The target is peptidyl-tRNA hydrolase from Pancrustacea: MIGLLEDFVNPSFLAGLSCGIISSALIYRLLANDAPTTLPKNEDDELTYGGPINNHGQTYKLLLVVRNDLKMGKGKIAAQCSHAAVAAYKQILHKDPEMLKWWENFGQPKVVVKVDSEEELLSLATISRSKGLLTSVVRDAGRTQIAPGSKTVLAIGPAITEAIDEVTCHLKLL

The starting design is a 66-residue minibinder: MLEEVAEFVMQGMSPTFRRSFLRAMEHARRRGDLTLIEATLLAYGLLNGSDEAELRRRVAEWRASQ

Structure prediction before any mutation:
Amino acid sequence: MIGLLEDFVNPSFLAGLSCGIISSALIYRLLANDAPTTLPKNEDDELTYGGPINNHGQTYKLLLVVRNDLKMGKGKIAAQCSHAAVAAYKQILHKDPEMLKWWENFGQPKVVVKVDSEEELLSLATISRSKGLLTSVVRDAGRTQIAPGSKTVLAIGPAITEAIDEVTCHLKLL
Amino acid sequence: MLEEVAEFVMQGMSPTFRRSFLRAMEHARRRGDLTLIEATLLAYGLLNGSDEAELRRRVAEWRASQ
């Protein structure tokens, strides 16, 4: 089934003040060349990795860590977070397509948090990788606002929420 | 002792980076996750420019005592 799901009734949008910039989901909708999906999910054959029952109580998310110290404007933050989400998607598609399927089935939930230095961003990337999480770092092309090549956003995951929270739940929402 | 390793990691650390380190360490200690504590010490120490061989030796000694 193709997910032209309307996020307009999405409760996470209503909780946006606590989750920071969930506008990444809106940008994904705008960028969707979802053309069609295509093959429907074949639930009757239930050959999913881990089985639906084993994953029934688990949730999944993508964490986006933004460098607040760069003082990027709202549009730049949204664009850089979109870049990070695309990079994370490309990585997980190759490295763990089953995790990708689960994250997508739950609507690709994203949480946005902030850090105040490049060193903090890179420390989180290193710690996340040591715990087996995929990471993607976005660099700005230098067209606006900040120095070229600045590391702007780190994506962690997508992964099981618990695994991400083990590394990152002390961080503040953007 | 964990405190001695943390002091080694913090040598020369900027105030902003130190606050980040202490928050991450408090988080890791509250979870009781020895692997997360070890990863936090290594990541912050290496990014702060600690000598890698000495850092790894100190972390390994602490981990062995747990």
């Amino acid at each position: 089934m193709i997910g032209l799901l309307e996020d307009f009734v999405n409760p996470s949008f209503l909780a946006g003040l606590s989750c920071g910039i969930i506008s990444s989901a809106l940008i994904y909708r705008l960028l969707a060349n979802d053309a069609p999906t295509t093959l429907p999910k074949n639930e009757d054959d239930e050959l999913t990795y881990g089985g639906p029952i084993n994953n029934h109580g688990q949730t999944y998310k993508l964490l986006l860590v933004v460098r607040n110290d760069l003082k990027m404007g709202k549009g730049k933050i949204a664009a850089q977070c979109s870049h990070a989400a695309v990079a994370a998607y490309k990585q997980i598609l190759h490295k763990d397509p089953e995790m990708l399927k689960w994250w997508e089935n739950f609507g690709q939930p994203k949480v946005v948090v902030k850090v105040d230095s490049e060193e903090e961003l890179l420390s989180l990337a290193t710690i996340s990788r040591s715990k087996g999480l995929l990471t993607s770092v976005v660099r700005d092309a230098g067209r606006t606002q900040i120095a070229p090549g600045s590391k702007t956003v780190l994506a962690i995951g997508p992964a099981i929420t618990e695994a991400i929270d083990e590394v990152t739940c002390h961080l503040k929402l953007l | 002792m964990l405190e001695e390793v943390a002091e080694f990691v913090m040598q020369g650390m900027s105030p902003t980076f130190r606050r980040s380190f202490l928050r991450a360490m408090e988080h890791a200690r509250r979870r009781g996750d020895l692997t997360l504590i070890e990863a936090t010490l290594l990541a912050y120490g290496l990014l702060n420019g600690s000598d890698e061989a000495e850092l790894r030796r100190r972390v390994a000694e602490w981990r062995a005592s747990q």

The site is largely helical. One stretch of the target presents hydrophobic L122 and I127 among the polar E119, E120, S123, T126, S130 and K131, while another contributes E166 and the loop residue H170. The binder faces it with helices 2 and 3. All structures and binding outcomes here come from computation, and none from measurement. Each mutant is made from the best design so far, the incumbent, and compared with it.

## R23F and L47A

Binder R23 hydrogen-bonds to the backbone of target H170, and binder L47 rests on target L122 and S123. What do R23F and L47A do together?

The pair is predicted to be severely damaging, with no reliable bound structure, so the starting design stays. Phenylalanine's side chain cannot donate the hydrogen bond and alanine covers less surface than leucine; either loss could be responsible.

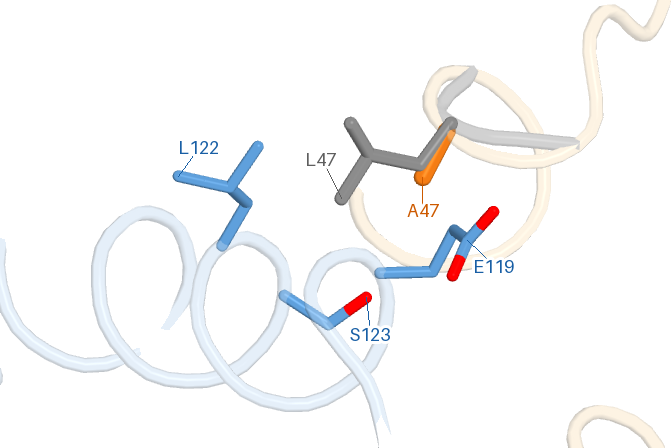
L47A is overlaid on the earlier pose, with the old side chain gray, the new one orange, and target E119, L122 and S123 blue. Only one of the repeated predictions is pictured each time, with dashes for its possible hydrogen bonds; the description keeps to bonds found in a majority of the models.

## L36R and Y44K

Binder L36 grazes target I127, K131 and E166, while binder Y44 lies against target S123 and I127. How do L36R and Y44K fare?

The predicted effect is strongly negative, and both are dropped. The binder's placement becomes uncertain, perhaps because charged side chains make poor partners for hydrophobic I127.

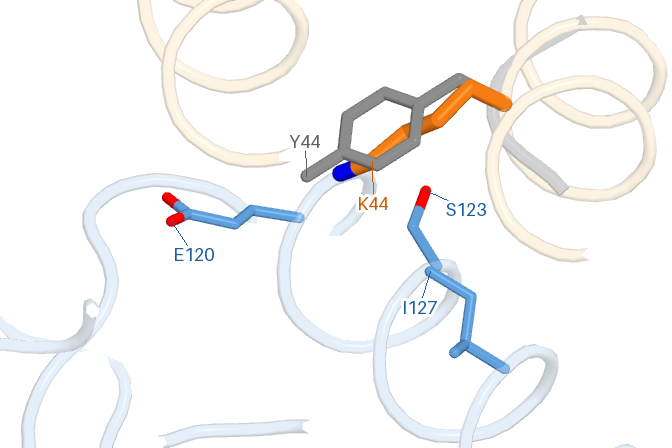
Y44K is overlaid on the earlier pose beside target E120, S123 and I127.

## F17L and R31T

On binder helix 2, F17 contacts target E119 and R31 contacts target E166. What follows from F17L and R31T?

This mutant is predicted to be very harmful and is set aside. No dependable complex emerges. Both replacements are shorter and may fail to reach their partners, but their effects cannot be separated.

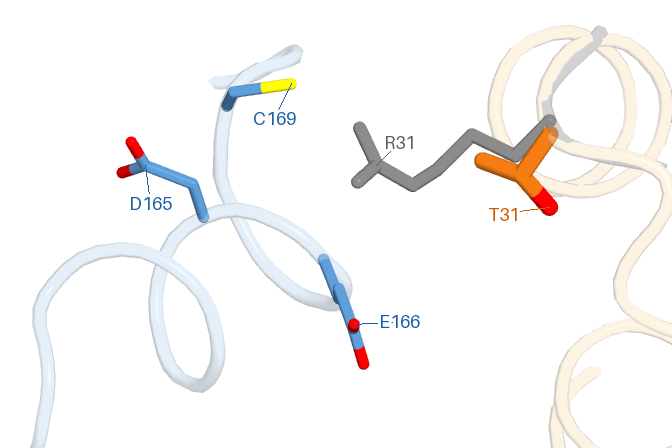
R31T is overlaid on the earlier pose near target D165, E166 and C169.

## R23E and R31Y

Binder R23 bonds to the backbone of target H170, and binder R31 leans on target E166. What happens with R23E and R31Y?

Heavy damage is predicted, with no clear binding position, and the incumbent stands. Trading two positive charges for a negative one plausibly suits this glutamate-rich site poorly.

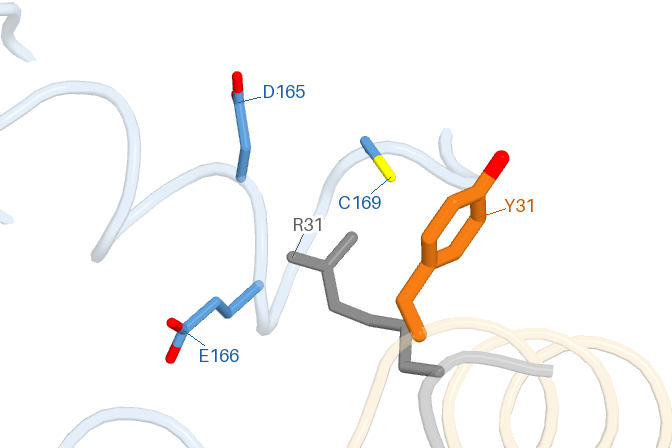
R31Y is superimposed on the earlier pose near target D165, E166 and C169.

## L46E

L46, on binder helix 3, has no steady contact with the target. Does L46E matter?

It is predicted to be highly damaging here, so leucine stays. The mutant cannot be placed with confidence, a result the contacts do not explain.

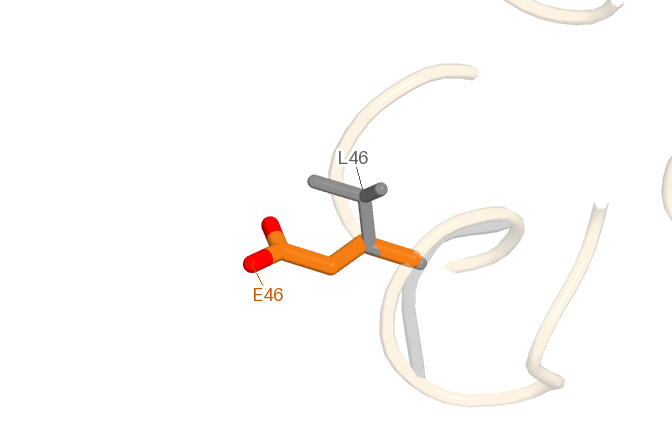
L46E is shown with no target residue close enough to draw.

## L47F

Next along the helix, binder L47 sits against target L122 and S123. What is the effect of L47F?

The mutation is predicted to be advantageous and enters the incumbent. F47 keeps both contacts and adds target E119. Elsewhere, binder F17 gains packing against target E120, and binder A39 against target I127. The broader ring probably fills this patch more fully and helps seat its neighbors.

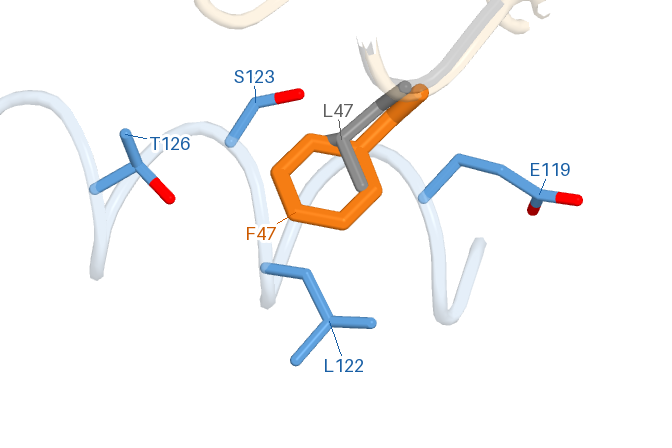
L47F is shown with target E119, L122, S123 and T126.

## A6M

A6 lies on binder helix 1 and makes no lasting target contact. What does A6M bring?

The predicted effect is positive, and M6 is carried forward. It has no steady target contact either, and binder R23 loses packing against target H170, so the contacts do not account for the gain.

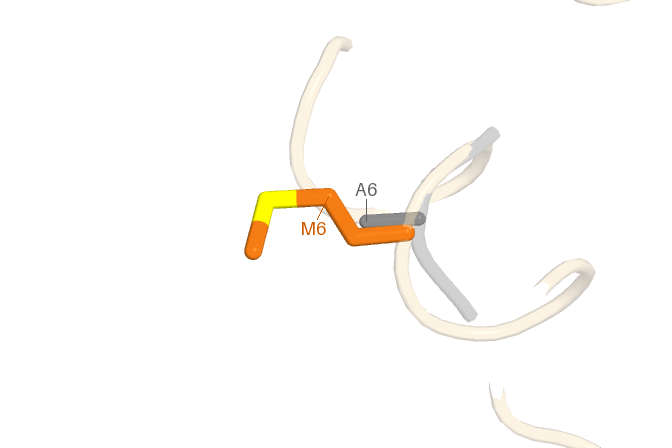
A6M is shown with no target residue within drawing range.

## F17V

Binder F17 now lies across target E119 and E120. How does F17V compare?

It is predicted to be severely harmful, giving no trustworthy complex, and F17 is retained. Short, branched valine probably cannot cover the glutamates' carbon chains as the ring does.

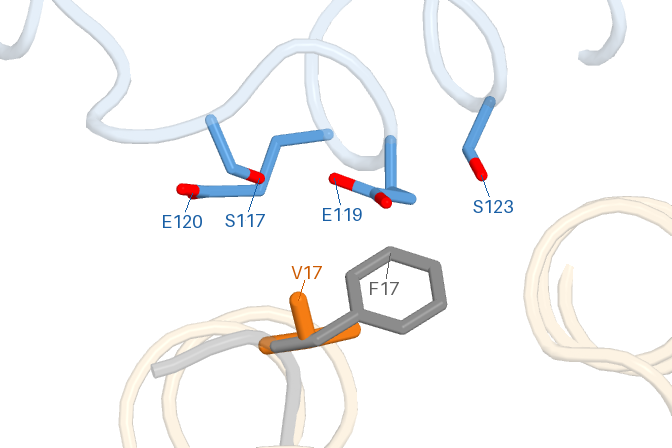
F17V is shown with target S117, E119, E120 and S123.

## L46E with M6 and F47 present

Binder L46 still has no regular partner on the target. What does L46E do in the current incumbent?

This time it is predicted to be helpful, and it is kept. E46 just brushes target T126, and binder R23 regains its packing against target H170. These small changes hardly explain the reversal, but the mutation's effect evidently depends on F47, M6 or both.

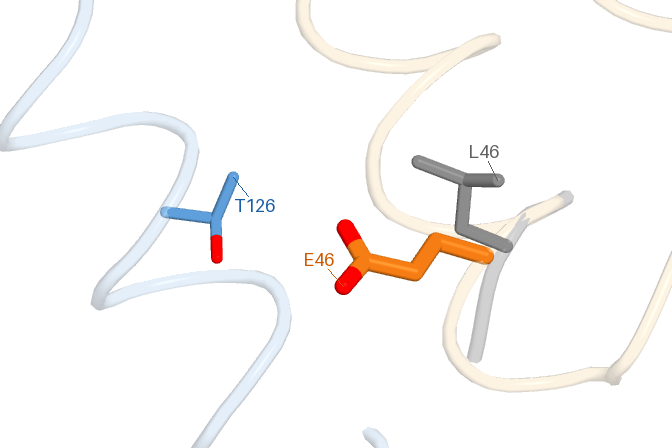
L46E is shown beside target T126.

## A39S

In this incumbent, A39 on binder helix 3 only lightly touches target I127 and S130. What comes of A39S?

The predicted effect is negative, so alanine remains. Serine does pack against I127 and hydrogen-bond to S130, but that bond may not repay the cost of stripping water from the hydroxyl. Serine also favors helices less than alanine does.

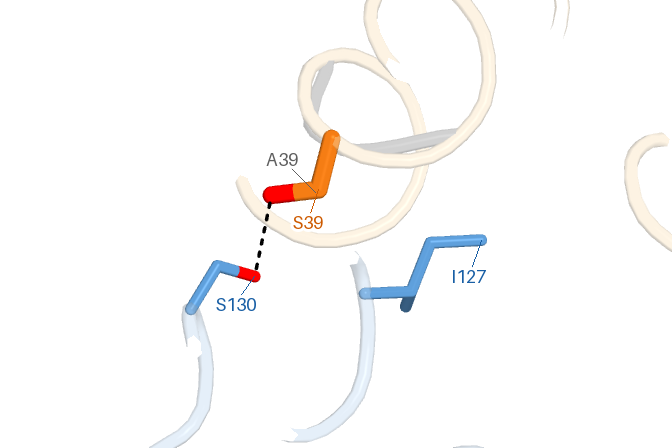
A39S is shown with target I127 and S130.

## E7R

E7, on binder helix 1, has no persistent target contact. What does reversing its charge with E7R do?

The mutation is predicted to be tolerated, with essentially no change, and the incumbent keeps E7. R7 finds no steady partner either, which probably explains why its charge matters so little.

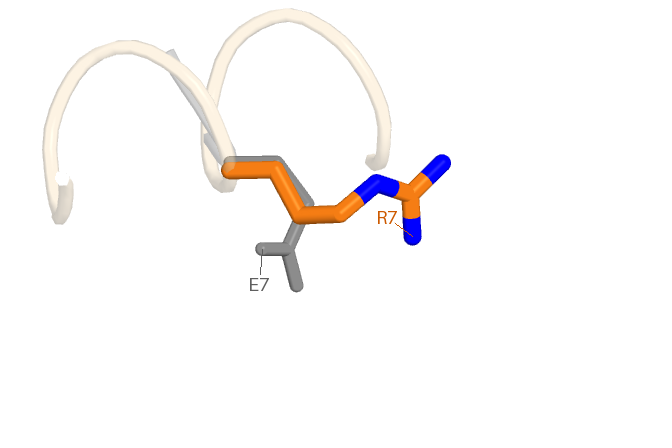
E7R is shown with no target residue near enough to include.

## F17Q

The ring of binder F17 rests on target E119 and E120. How does the polar replacement F17Q fare?

The predicted effect is strongly negative, with no settled pose, and the mutant is discarded. Glutamine could in principle hydrogen-bond to a glutamate, but that seems a poor substitute for the ring's broad face.

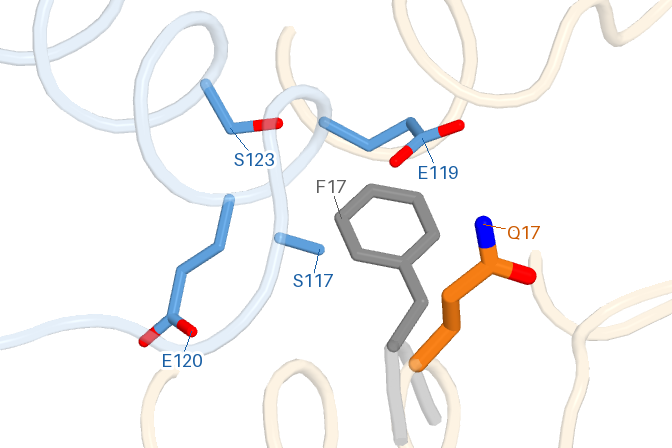
F17Q is overlaid on the earlier pose with target S117, E119, E120 and S123.

## R31Y and A43K

Binder R31 meets target E166, while A43 on binder helix 3 nestles against target S123, T126 and I127. What results from R31Y and A43K?

Together they are predicted to be very damaging, and neither is adopted. No convincing complex forms. Lysine may be too large for alanine's space, although losing R31 could also be to blame.

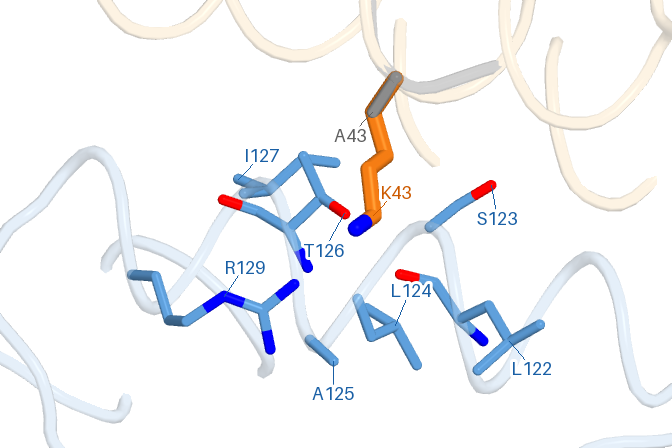
A43K is overlaid on the earlier pose among target residues including S123, T126 and I127.

## F17D

What happens when F17D puts aspartate where the binder's ring touches target E119 and E120?

The change is predicted to be highly harmful, leaving the pose unresolved and the incumbent in place. Aspartate probably both forfeits the packing and repels the two glutamates.

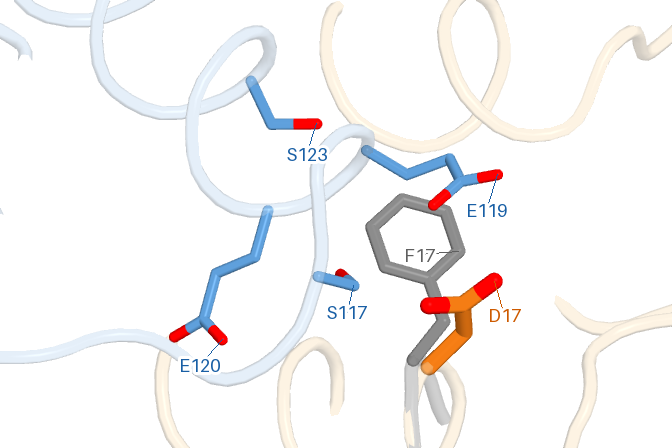
F17D is superimposed on the earlier pose with target S117, E119, E120 and S123.

## R29E and T35D

R29 on binder helix 2 has no stable target contact, and T35 on helix 3 skims target K131. What do R29E and T35D change?

The pair is predicted to be advantageous, and both join the incumbent. E29 still lacks a steady contact, and D35 only grazes K131. Attraction to that lysine may contribute, but no new salt bridge appears and neither mutation is tested alone.

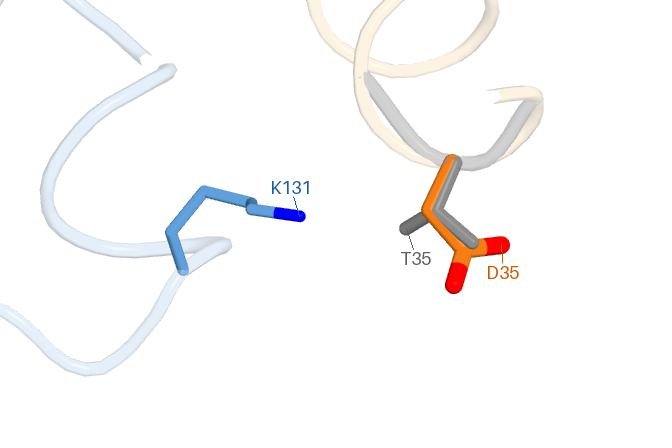
T35D is shown near target K131, with the old binder overlaid on the new pose.

## F17K

Binder F17 covers the acidic target residues E119 and E120. How does a positive charge there, F17K, compare?

Lysine is predicted to be severely damaging, yields no reliable pose, and is not kept. Despite the complementary charge, it probably lacks the shape this position needs.

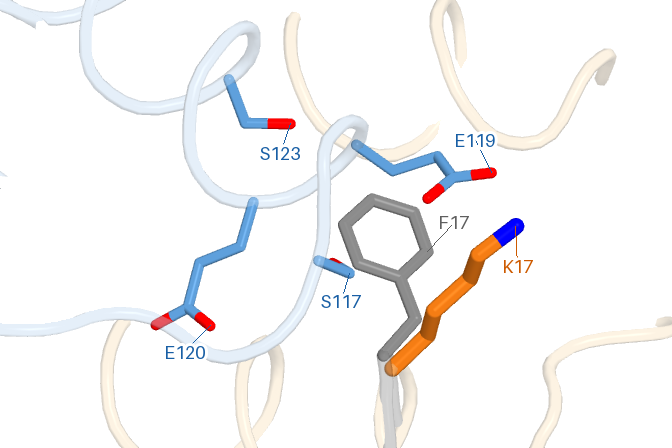
F17K is overlaid on the earlier pose beside target S117, E119, E120 and S123.

## The final design

The best design carries A6M, R29E, T35D, L46E and L47F, and their combined predicted effect relative to the start is strongly positive.

Its sequence is: MLEEVMEFVMQGMSPTFRRSFLRAMEHAERRGDLDLIEATLLAYGEFNGSDEAELRRRVAEWRASQ

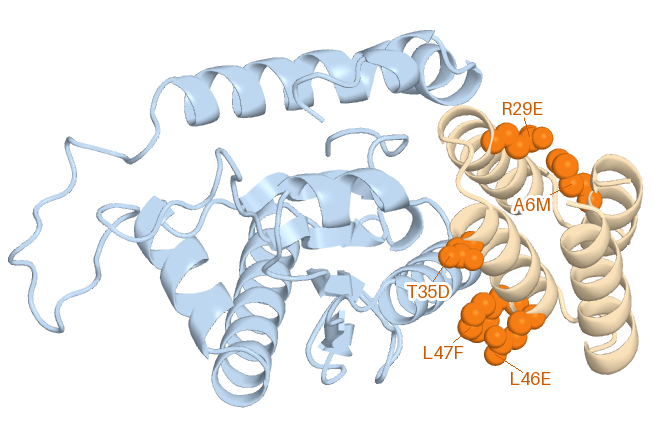
The whole final complex shows the target in pale blue, the binder in pale orange, and side chains that differ from the start as orange spheres.

## What this target wants

The predictions favor aromatic rings at binder positions 17 and 47, with F17 across target E119 and E120, and F47 over target E119, L122 and S123. Binder A39, T40, A43 and Y44 gather around target I127, suggesting a preference for small, uncharged side chains beside a larger ring.

Polar contacts complete the modelled interface. Binder R23 and H27 hydrogen-bond to the target backbone at H170 and E166, respectively, and binder S20 bonds to target E120. Binder D33 forms a salt bridge with target K131, while binder T16 and R31 rest on target D116 and E166. None of these is mutated alone, so their individual worth is uncertain.

Beyond the main contacts, the predictions favor binder M6 and the E29 and D35 pair, with E46 helpful only in the design that already has M6 and F47. They disfavor serine at binder position 39 and small, polar or charged replacements for F17. On the weaker evidence of paired mutations, they also argue against shrinking position 47, giving up R23 or R31, and placing positive charges around target I127.